User: The target is small ribosomal subunit protein bS20: MAHHKSAIKRIKQNEKRNARNRHQKSTLKTYIKRVREAVESKDKEAAVAALQVAIPVIDKTATKGVIHKANASRSVSRLTKLVNTLG
The starting binder is a nanobody: QLQLVETGGGLVKPGGSLRLSCVVSGFTIGDSDLAWVRQAPGKELEWVSSILARIGRTYYEDSVKGRFTISTDNAKNTLYLQMSSLKPEDTAVYYCARGSDGIDIDDDDYKHWGQGTQVTVSS

Here is the predicted structure of the unmutated complex.
């Protein structure tokens, strides 16, 4: 394995059939986009509300096997951090 | 300086239990996306479990769900993996890892890693 300190490593993840999952991934991207748009608008209340809706969608999408659970974990983490930038 | 140091690995019989620890420094553990990742001999890295301690969410790979528990102790800056009902298939080097601090939701890399601790499940 490459050097841990100097390498960016992507963890190999199992994806179920990409073609069958394309619609569900598109739906997921829509919910994620709504969080990002609310943050760009500096609207904390809208961003929090959008995040609360997005989190269960992300988790459910992972439970269905459409995305890997590691991706769901990191998506939820990054969106939460993004919303928190609004104070 | 960011550091993650794993301890608690060892040799254990099938069905046994083991608790791994990851002591961290240089960042706030409770605000971090932390994970356990393992590598069995001759295999690629496999994500095991993640914790988002700030919002109280945990995630598990299907093969370990119900047997492994991830947790943190913020006062000790320590991440844990409690492993039970261990199987030979759990034999691997276990790493703790920290997700990047970036806010780009398309970034799925872990940028900071410990050096790993060996877990061997064998008769």
Where do they meet?

Expert: Mostly along the target's helices, on a surface rich in lysine and arginine. With each chain numbered sequentially, not by an antibody scheme, binder D33 in CDR1 rests against target S77, while R57 and Y59 in CDR2 engage target D59. CDR3 reaches target R78 and L82, and the binder's framework W47 lies against target I11, H68, K69 and A70. All structures and outcomes here are predicted, and none is measured.

User: Might the binder's D108->F mutant be expected to bind more poorly?

Expert: No, predicted binding is similar. D108 in CDR3 only grazes target R74 and R78, whereas phenylalanine settles against target I11, Q13, H68, A70 and N71. Elsewhere, binder I103 loses target L82, and a like-charge pairing of binder K65 with target K69 disappears. Gains and losses may cancel. The start remains the working design, on which mutants are built and against which they are judged.

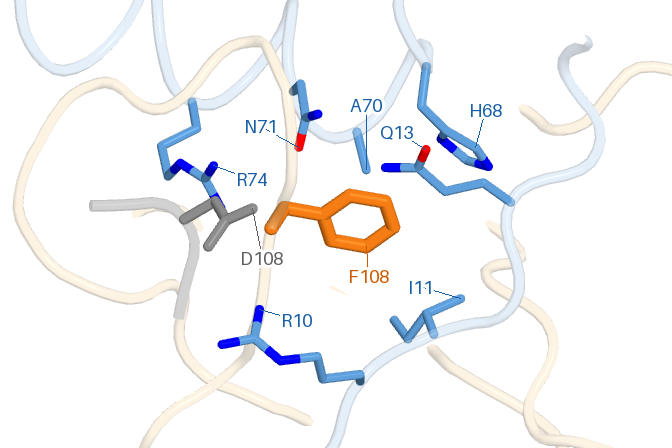
D108->F, with the old side chain gray, the new one orange, and target residues including I11, Q13, H68, A70 and N71 blue. Dashes in these pictures mark polar contacts in a single prediction; the text follows the consensus of the predictions, so the two can differ.

User: So if I introduce R57->L, does binding go down?

Expert: Yes, it is predicted to drop. R57 in CDR2 lies against target I55 and forms a salt bridge with target D59. Leucine offers a hydrophobic surface but no charge, and the mutant has no reliable placement on the target. Losing the bridge is a plausible cause, and R57 stays.

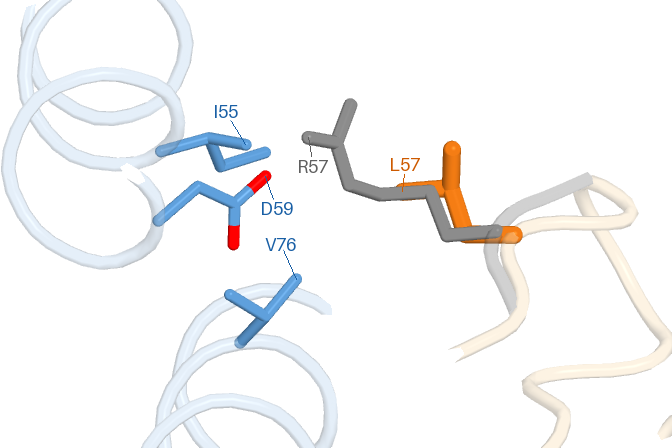
R57->L overlaid on the earlier pose, beside target I55, D59 and V76.

User: Is G99->M better, worse or a tie?

Expert: Better, by prediction. Glycine at this CDR3 position makes no lasting contact, and methionine only brushes target S73, R74, S77 and K81. The clearer gains are elsewhere: binder D33 adds a hydrogen bond to target S77 and a salt bridge to target K81, and binder S50 hydrogen-bonds to target S73. Methionine may fill space or steady the loop so that these polar groups line up. It enters the working design.

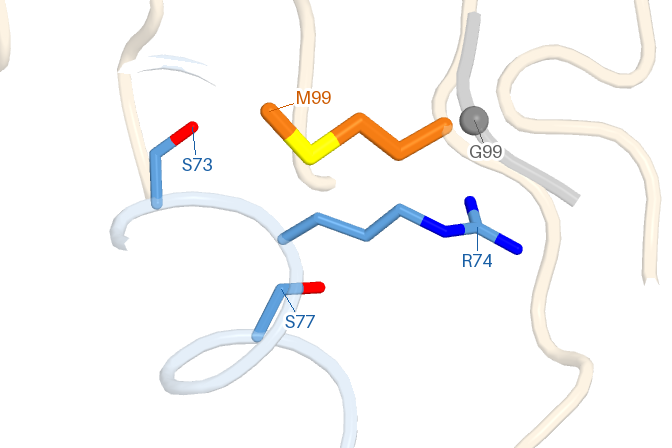
G99->M with target S73, R74 and S77.

User: With R57->K, Y59->R and I103->L together, is binding tighter or looser?

Expert: It is expected to be far looser. In the working design, R57 and Y59 both hold target D59, while I103 in CDR3 touches target L82 and makes a backbone hydrogen bond with target R36. No convincing bound arrangement emerges for the mutant. Trading an aromatic ring for a positive charge near a basic surface could hurt, but the three effects cannot be separated. None is kept.

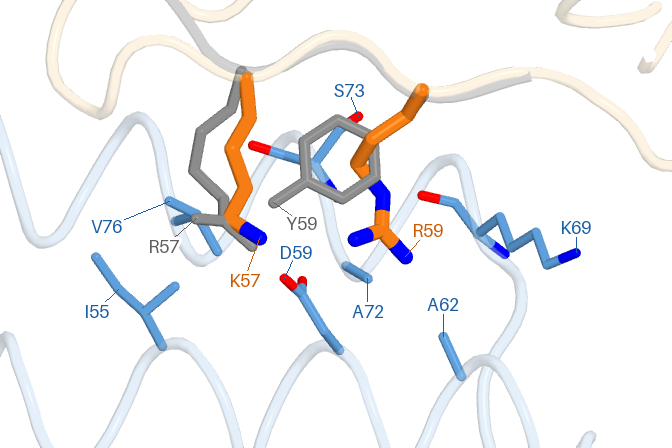
Y59->R and R57->K on the earlier pose, with target I55, D59, A72 and S73.

User: Tell me what D33->T does to affinity.

Expert: It sharply lowers predicted affinity. D33 in CDR1 serves two target residues, hydrogen-bonding to S77 and pairing with the charge of K81. Threonine can hydrogen-bond, but it is neutral and branches near the backbone. The mutant's position is uncertain, so the need for a carboxylate is an inference. D33 stays.

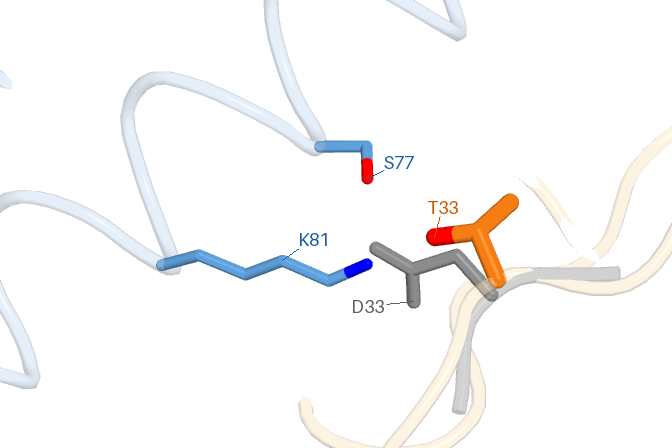
D33->T superimposed on the earlier pose, near target S77 and K81.

User: Explain whether the mutant with R54->G, I55->V and R57->K gains or loses affinity.

Expert: It loses a great deal of computed affinity. All three sit in CDR2. Binder R54 skims target K81 and N84, binder I55 skims target V76 and T80, and R57 supplies the bridge to target D59. The mutant cannot be placed with confidence. Glycine might loosen the loop, or lysine might replace arginine poorly, but neither is tested alone. The working design stands.

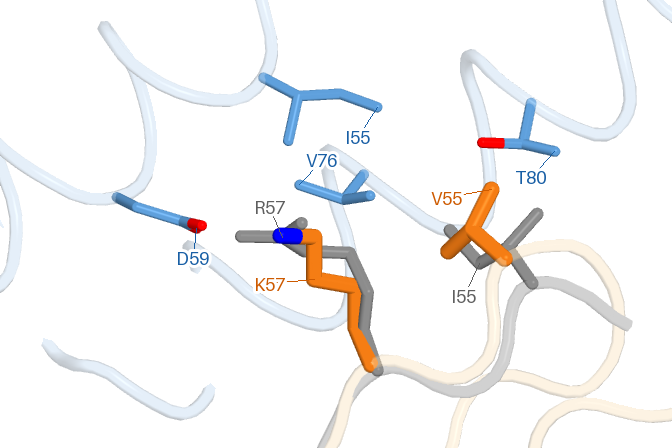
R57->K and I55->V on the earlier pose, with target I55, D59, V76 and T80.

User: Might I105->E be expected to weaken binding?

Expert: No, it is predicted to bind better. Both side chains at this CDR3 position make only glancing contact with target R78, and binder G102 and D104 actually lose their backbone hydrogen bonds to that arginine. The contacts do not explain the gain, though extra negative charge may suit so basic a target. E105 joins M99 in the working design.

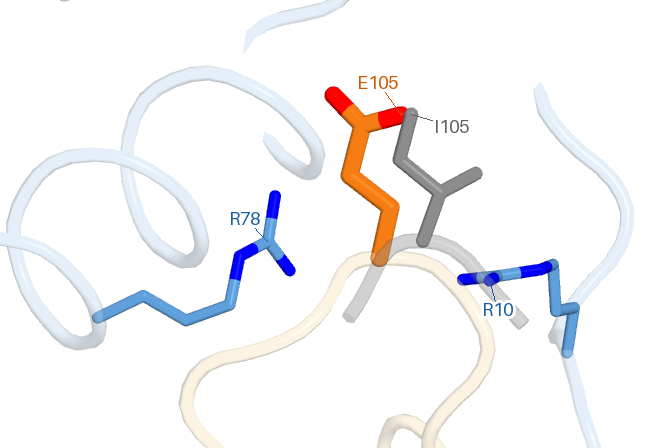
I105->E, with the old binder laid onto the new pose, near target R10 and R78.

User: If I introduce D33->N, G102->T and D106->P, does binding go down?

Expert: Yes, the predicted drop is large. Asparagine removes the charge that binder D33 offers target K81. In CDR3, G102 grazes target R78 and D106 has a backbone hydrogen bond with target K9, and both replacements restrict the backbone. No dependable pose results. The loss fits the D33->T outcome, although the loop substitutions may contribute. All are dropped.

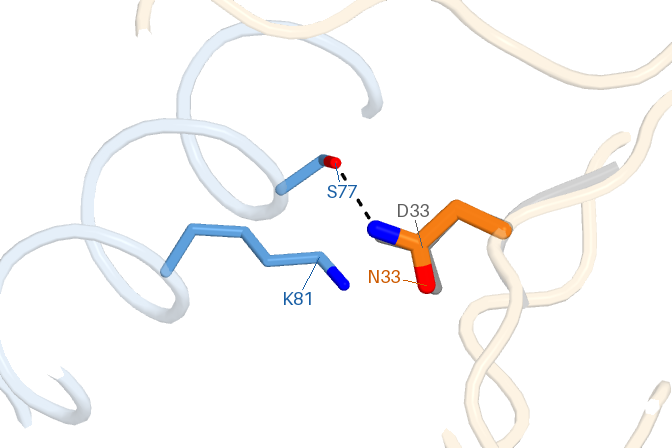
D33->N with target S77 and K81.

User: Tag D109->P as better, worse or a tie.

Expert: A predicted tie. D109 in CDR3 lightly touches target K9 and R74. Proline keeps only the touch on R74, which also gains a hydrogen bond from binder S100. The loop seems to tolerate a rigid, neutral residue here without benefiting overall, so the working design is unchanged.

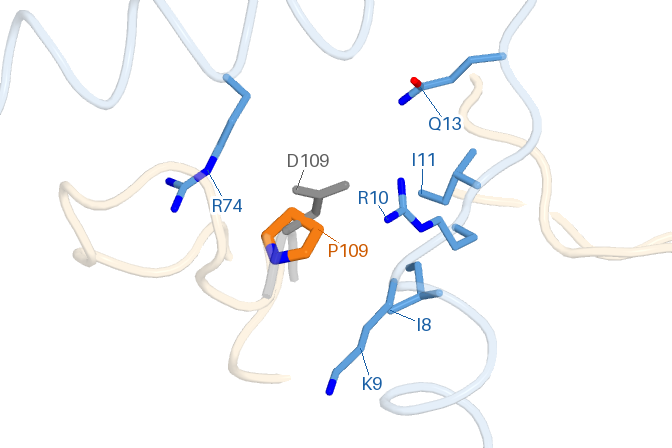
D109->P with target residues including I8, K9 and R74.

User: Does the R54->K mutant bind more tightly or more loosely?

Expert: Neither; it is expected to bind about as well. R54 in CDR2 now only just reaches target N84, and lysine finds no consistent partner. A swap that preserves charge at the rim probably changes little. R54 stays.

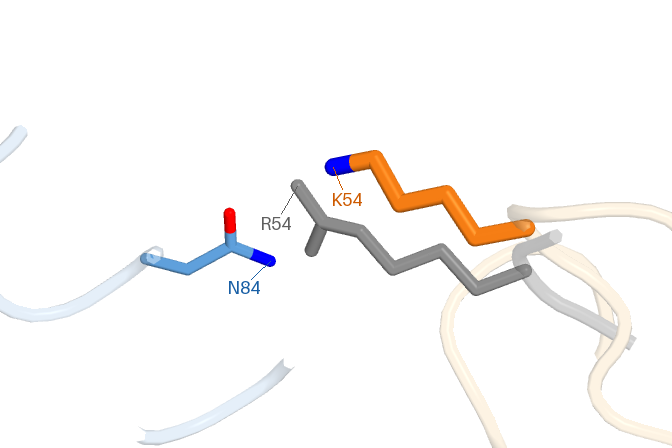
R54->K beside target N84.

User: What does S100->G do to affinity?

Expert: It leaves computed affinity about the same. S100 in CDR3 has a backbone hydrogen bond with target K81; glycine keeps it and adds another with target R74. Backbone bonding needs no serine hydroxyl, which may explain the tolerance. The substitution is not carried forward.

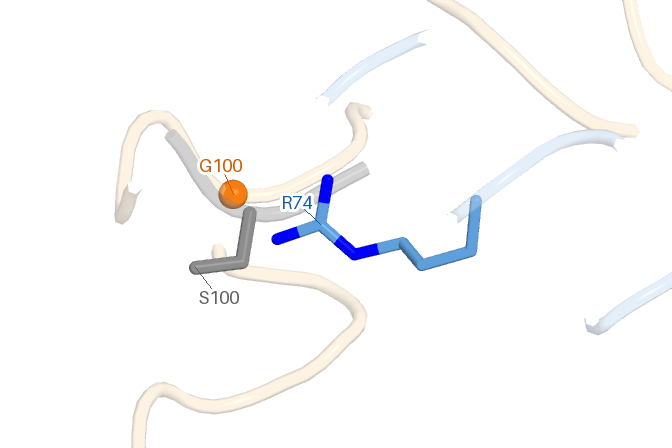
S100->G beside target R74.

User: Explain whether G102->Y gains or loses affinity.

Expert: It loses predicted affinity. G102 in CDR3 scarcely meets target R78, while tyrosine makes a backbone hydrogen bond there, and binder M99 gains contact with target R74. These additions do not account for a loss. Perhaps the loop prefers a shape that glycine adopts more easily. G102 is retained.

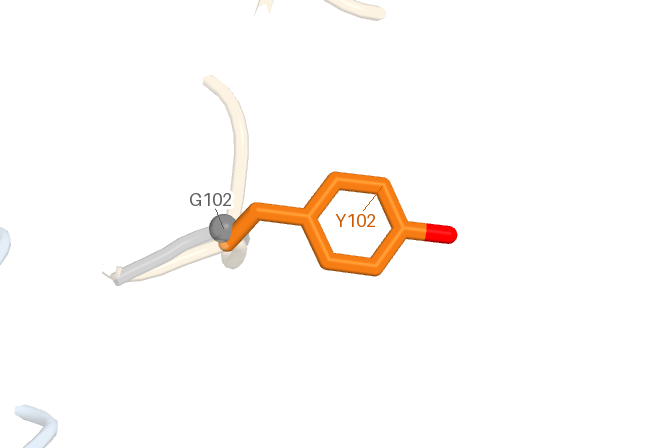
G102->Y, with no target residue close enough to draw.

User: Might the Y59->Q mutant bind more poorly?

Expert: Yes, much poorer binding is expected. Binder Y59 in CDR2 hydrogen-bonds to target D59 and presses against target D59, A72 and S73. Glutamine can also hydrogen-bond but lacks the broad ring, and the mutant finds no well-defined placement. The site appears to need packing and polarity together, so Y59 stays.

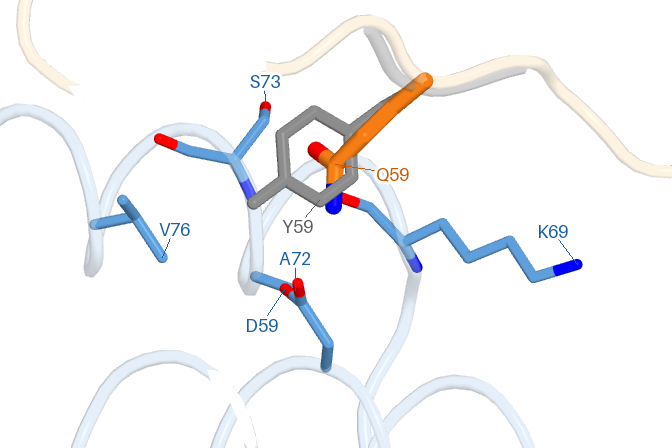
Y59->Q overlaid on the earlier pose, with target D59, K69, A72, S73 and V76.

User: If I combine Y59->G, S100->E and I103->Y, does binding go down?

Expert: Yes, modelled binding falls steeply. Glycine strips away the ring that meets target D59, A72 and S73. The other substitutions enlarge binder S100, which bonds to target K81, and binder I103, which rests on target L82. The new contacts are uncertain. Given Y59->Q, losing tyrosine could be enough, but the others are not cleared. None is adopted.

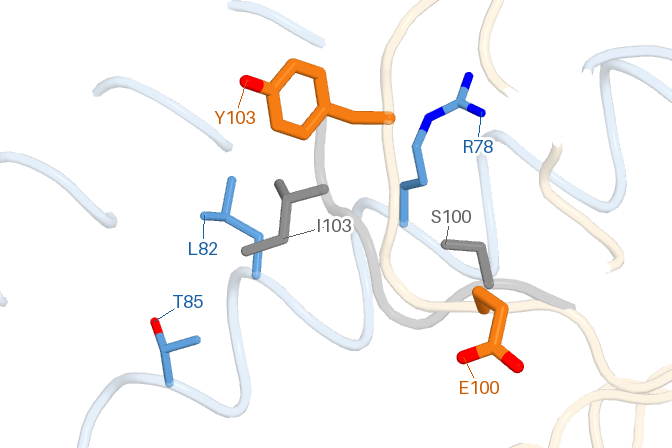
I103->Y and S100->E on the earlier pose, with target R78, L82 and T85.

User: Better, worse or a tie for M99->R, I103->Y and D108->Y?

Expert: Far worse, by prediction. Binder M99 sits lightly against target S73, R74, S77 and K81, so arginine could meet repulsion there. The tyrosines add bulk where binder I103 meets target L82 and remove an acid near target K9. With no trustworthy pose and three substitutions, the cause remains open. The working design stands.

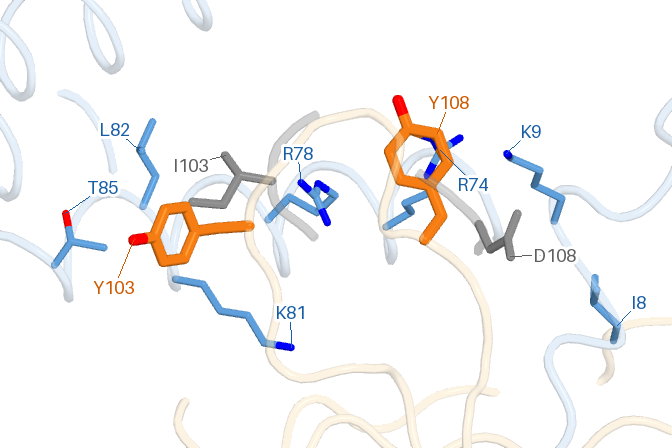
I103->Y and D108->Y with target residues including K9, R74, R78 and L82.

User: Do D108->E, D109->P and K111->S together make binding tighter or looser?

Expert: Tighter, the predictions say. In CDR3, the two aspartates only brush target K9, with D109 also near target R74. Now E108 lies against target K5, and P109 against target I8 and R74. Binder position 111 has no stable contact before or after. Binder W47, Y95 and I103 also gain packing with target I11, M1 and K81, respectively.

A longer acid, a stiffer loop and one less positive charge may seat the binder better. D109->P alone is a tie, so the gain seems to need at least one of the others. All three enter the working design.

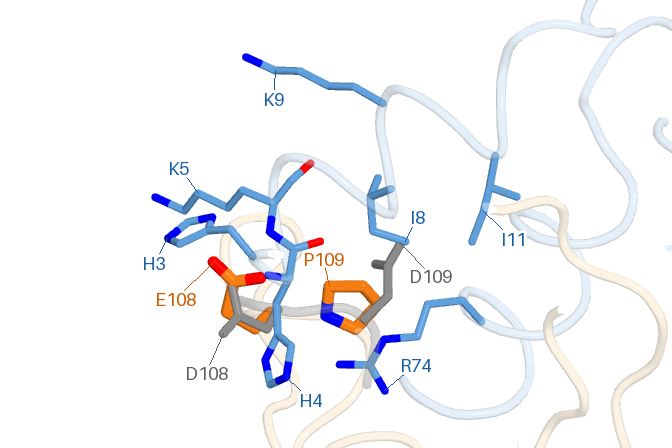
D109->P and D108->E with target residues including K5, I8, K9 and R74.

User: Tell me what M99->E does to affinity.

Expert: It greatly lowers predicted affinity. Methionine's light contacts with target S73, S77 and K81 give way to a salt bridge with target R74, which also gains a backbone hydrogen bond with binder P109. However, the packing just gained by binder W47, Y95 and I103 disappears. The new pairing may shift the binder, or fail to repay the cost of taking glutamate out of water. M99 stays.

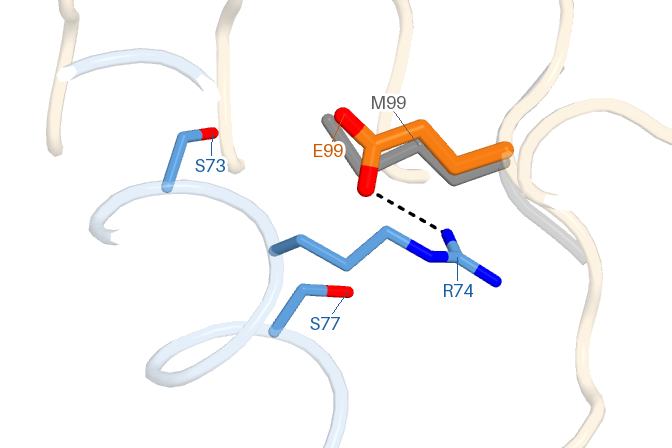
M99->E with target S73, R74 and S77.

User: Explain whether the mutant with S50->E, R57->K and Y110->F gains or loses affinity.

Expert: It is predicted to lose heavily. In CDR2, E50 keeps serine's hydrogen bond to target S73 and adds packing there, while K57 keeps arginine's contacts with target I55 and D59. In CDR3, F110 has less contact with target I8 than tyrosine does. Binder M99 gains packing with target R74, but binder D33, W47 and Y95 lose theirs with target S77, I11 and M1, respectively. The larger glutamate may push the surfaces out of register, though no substitution is isolated. None is kept.

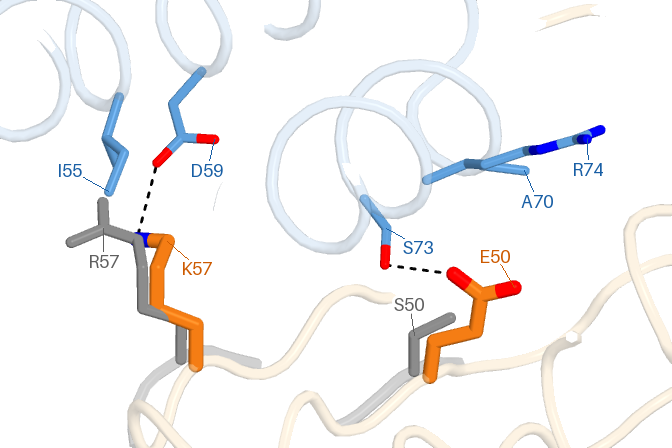
R57->K and S50->E with target I55, D59, A70, S73 and R74.

User: Which design comes out best overall?

Expert: The one carrying G99->M, I105->E, D108->E, D109->P and K111->S: QLQLVETGGGLVKPGGSLRLSCVVSGFTIGDSDLAWVRQAPGKELEWVSSILARIGRTYYEDSVKGRFTISTDNAKNTLYLQMSSLKPEDTAVYYCARMSDGIDEDDEPYSHWGQGTQVTVSS
It is predicted to bind far better than the start, with moderate confidence in the modelled interface.

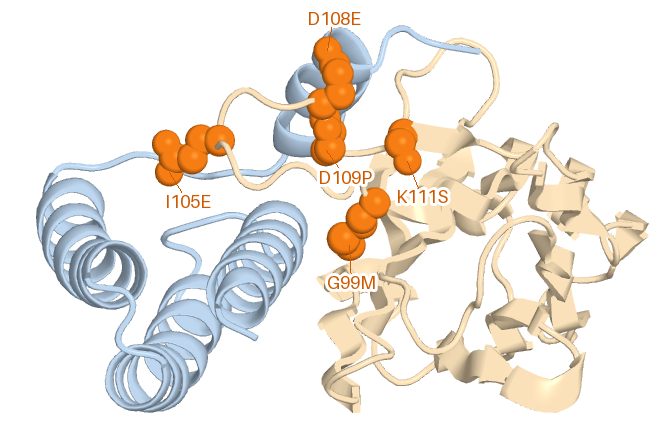
The whole final complex, with the target pale blue, the binder pale orange and side chains that differ from the start as orange spheres.

User: What does this target want from a binder?

Expert: The predictions favor keeping three binder anchors: aspartate at 33 for target S77 and K81, arginine at 57 for target I55 and D59, and tyrosine at 59 for target D59 and S73. Around them, binder S50 hydrogen-bonds to target S73, while W47, L52 and I103 supply hydrophobic packing, though none of these four is tested alone.

In CDR3, they favor neutral methionine at 99, glycine over tyrosine at 102, glutamate at 105, and E108, P109 and S111 as a set. Binder positions 54 and 100 tolerate the modest single swaps tried.

They argue against removing the charge at 33 or 57, or the ring at 59. Lysine at 57 is suspect, but appears only in combinations. Negative charge needs careful placement even on this basic target: glutamate is favored at 105 and strongly disfavored at 99, where its new salt bridge comes with lost packing elsewhere.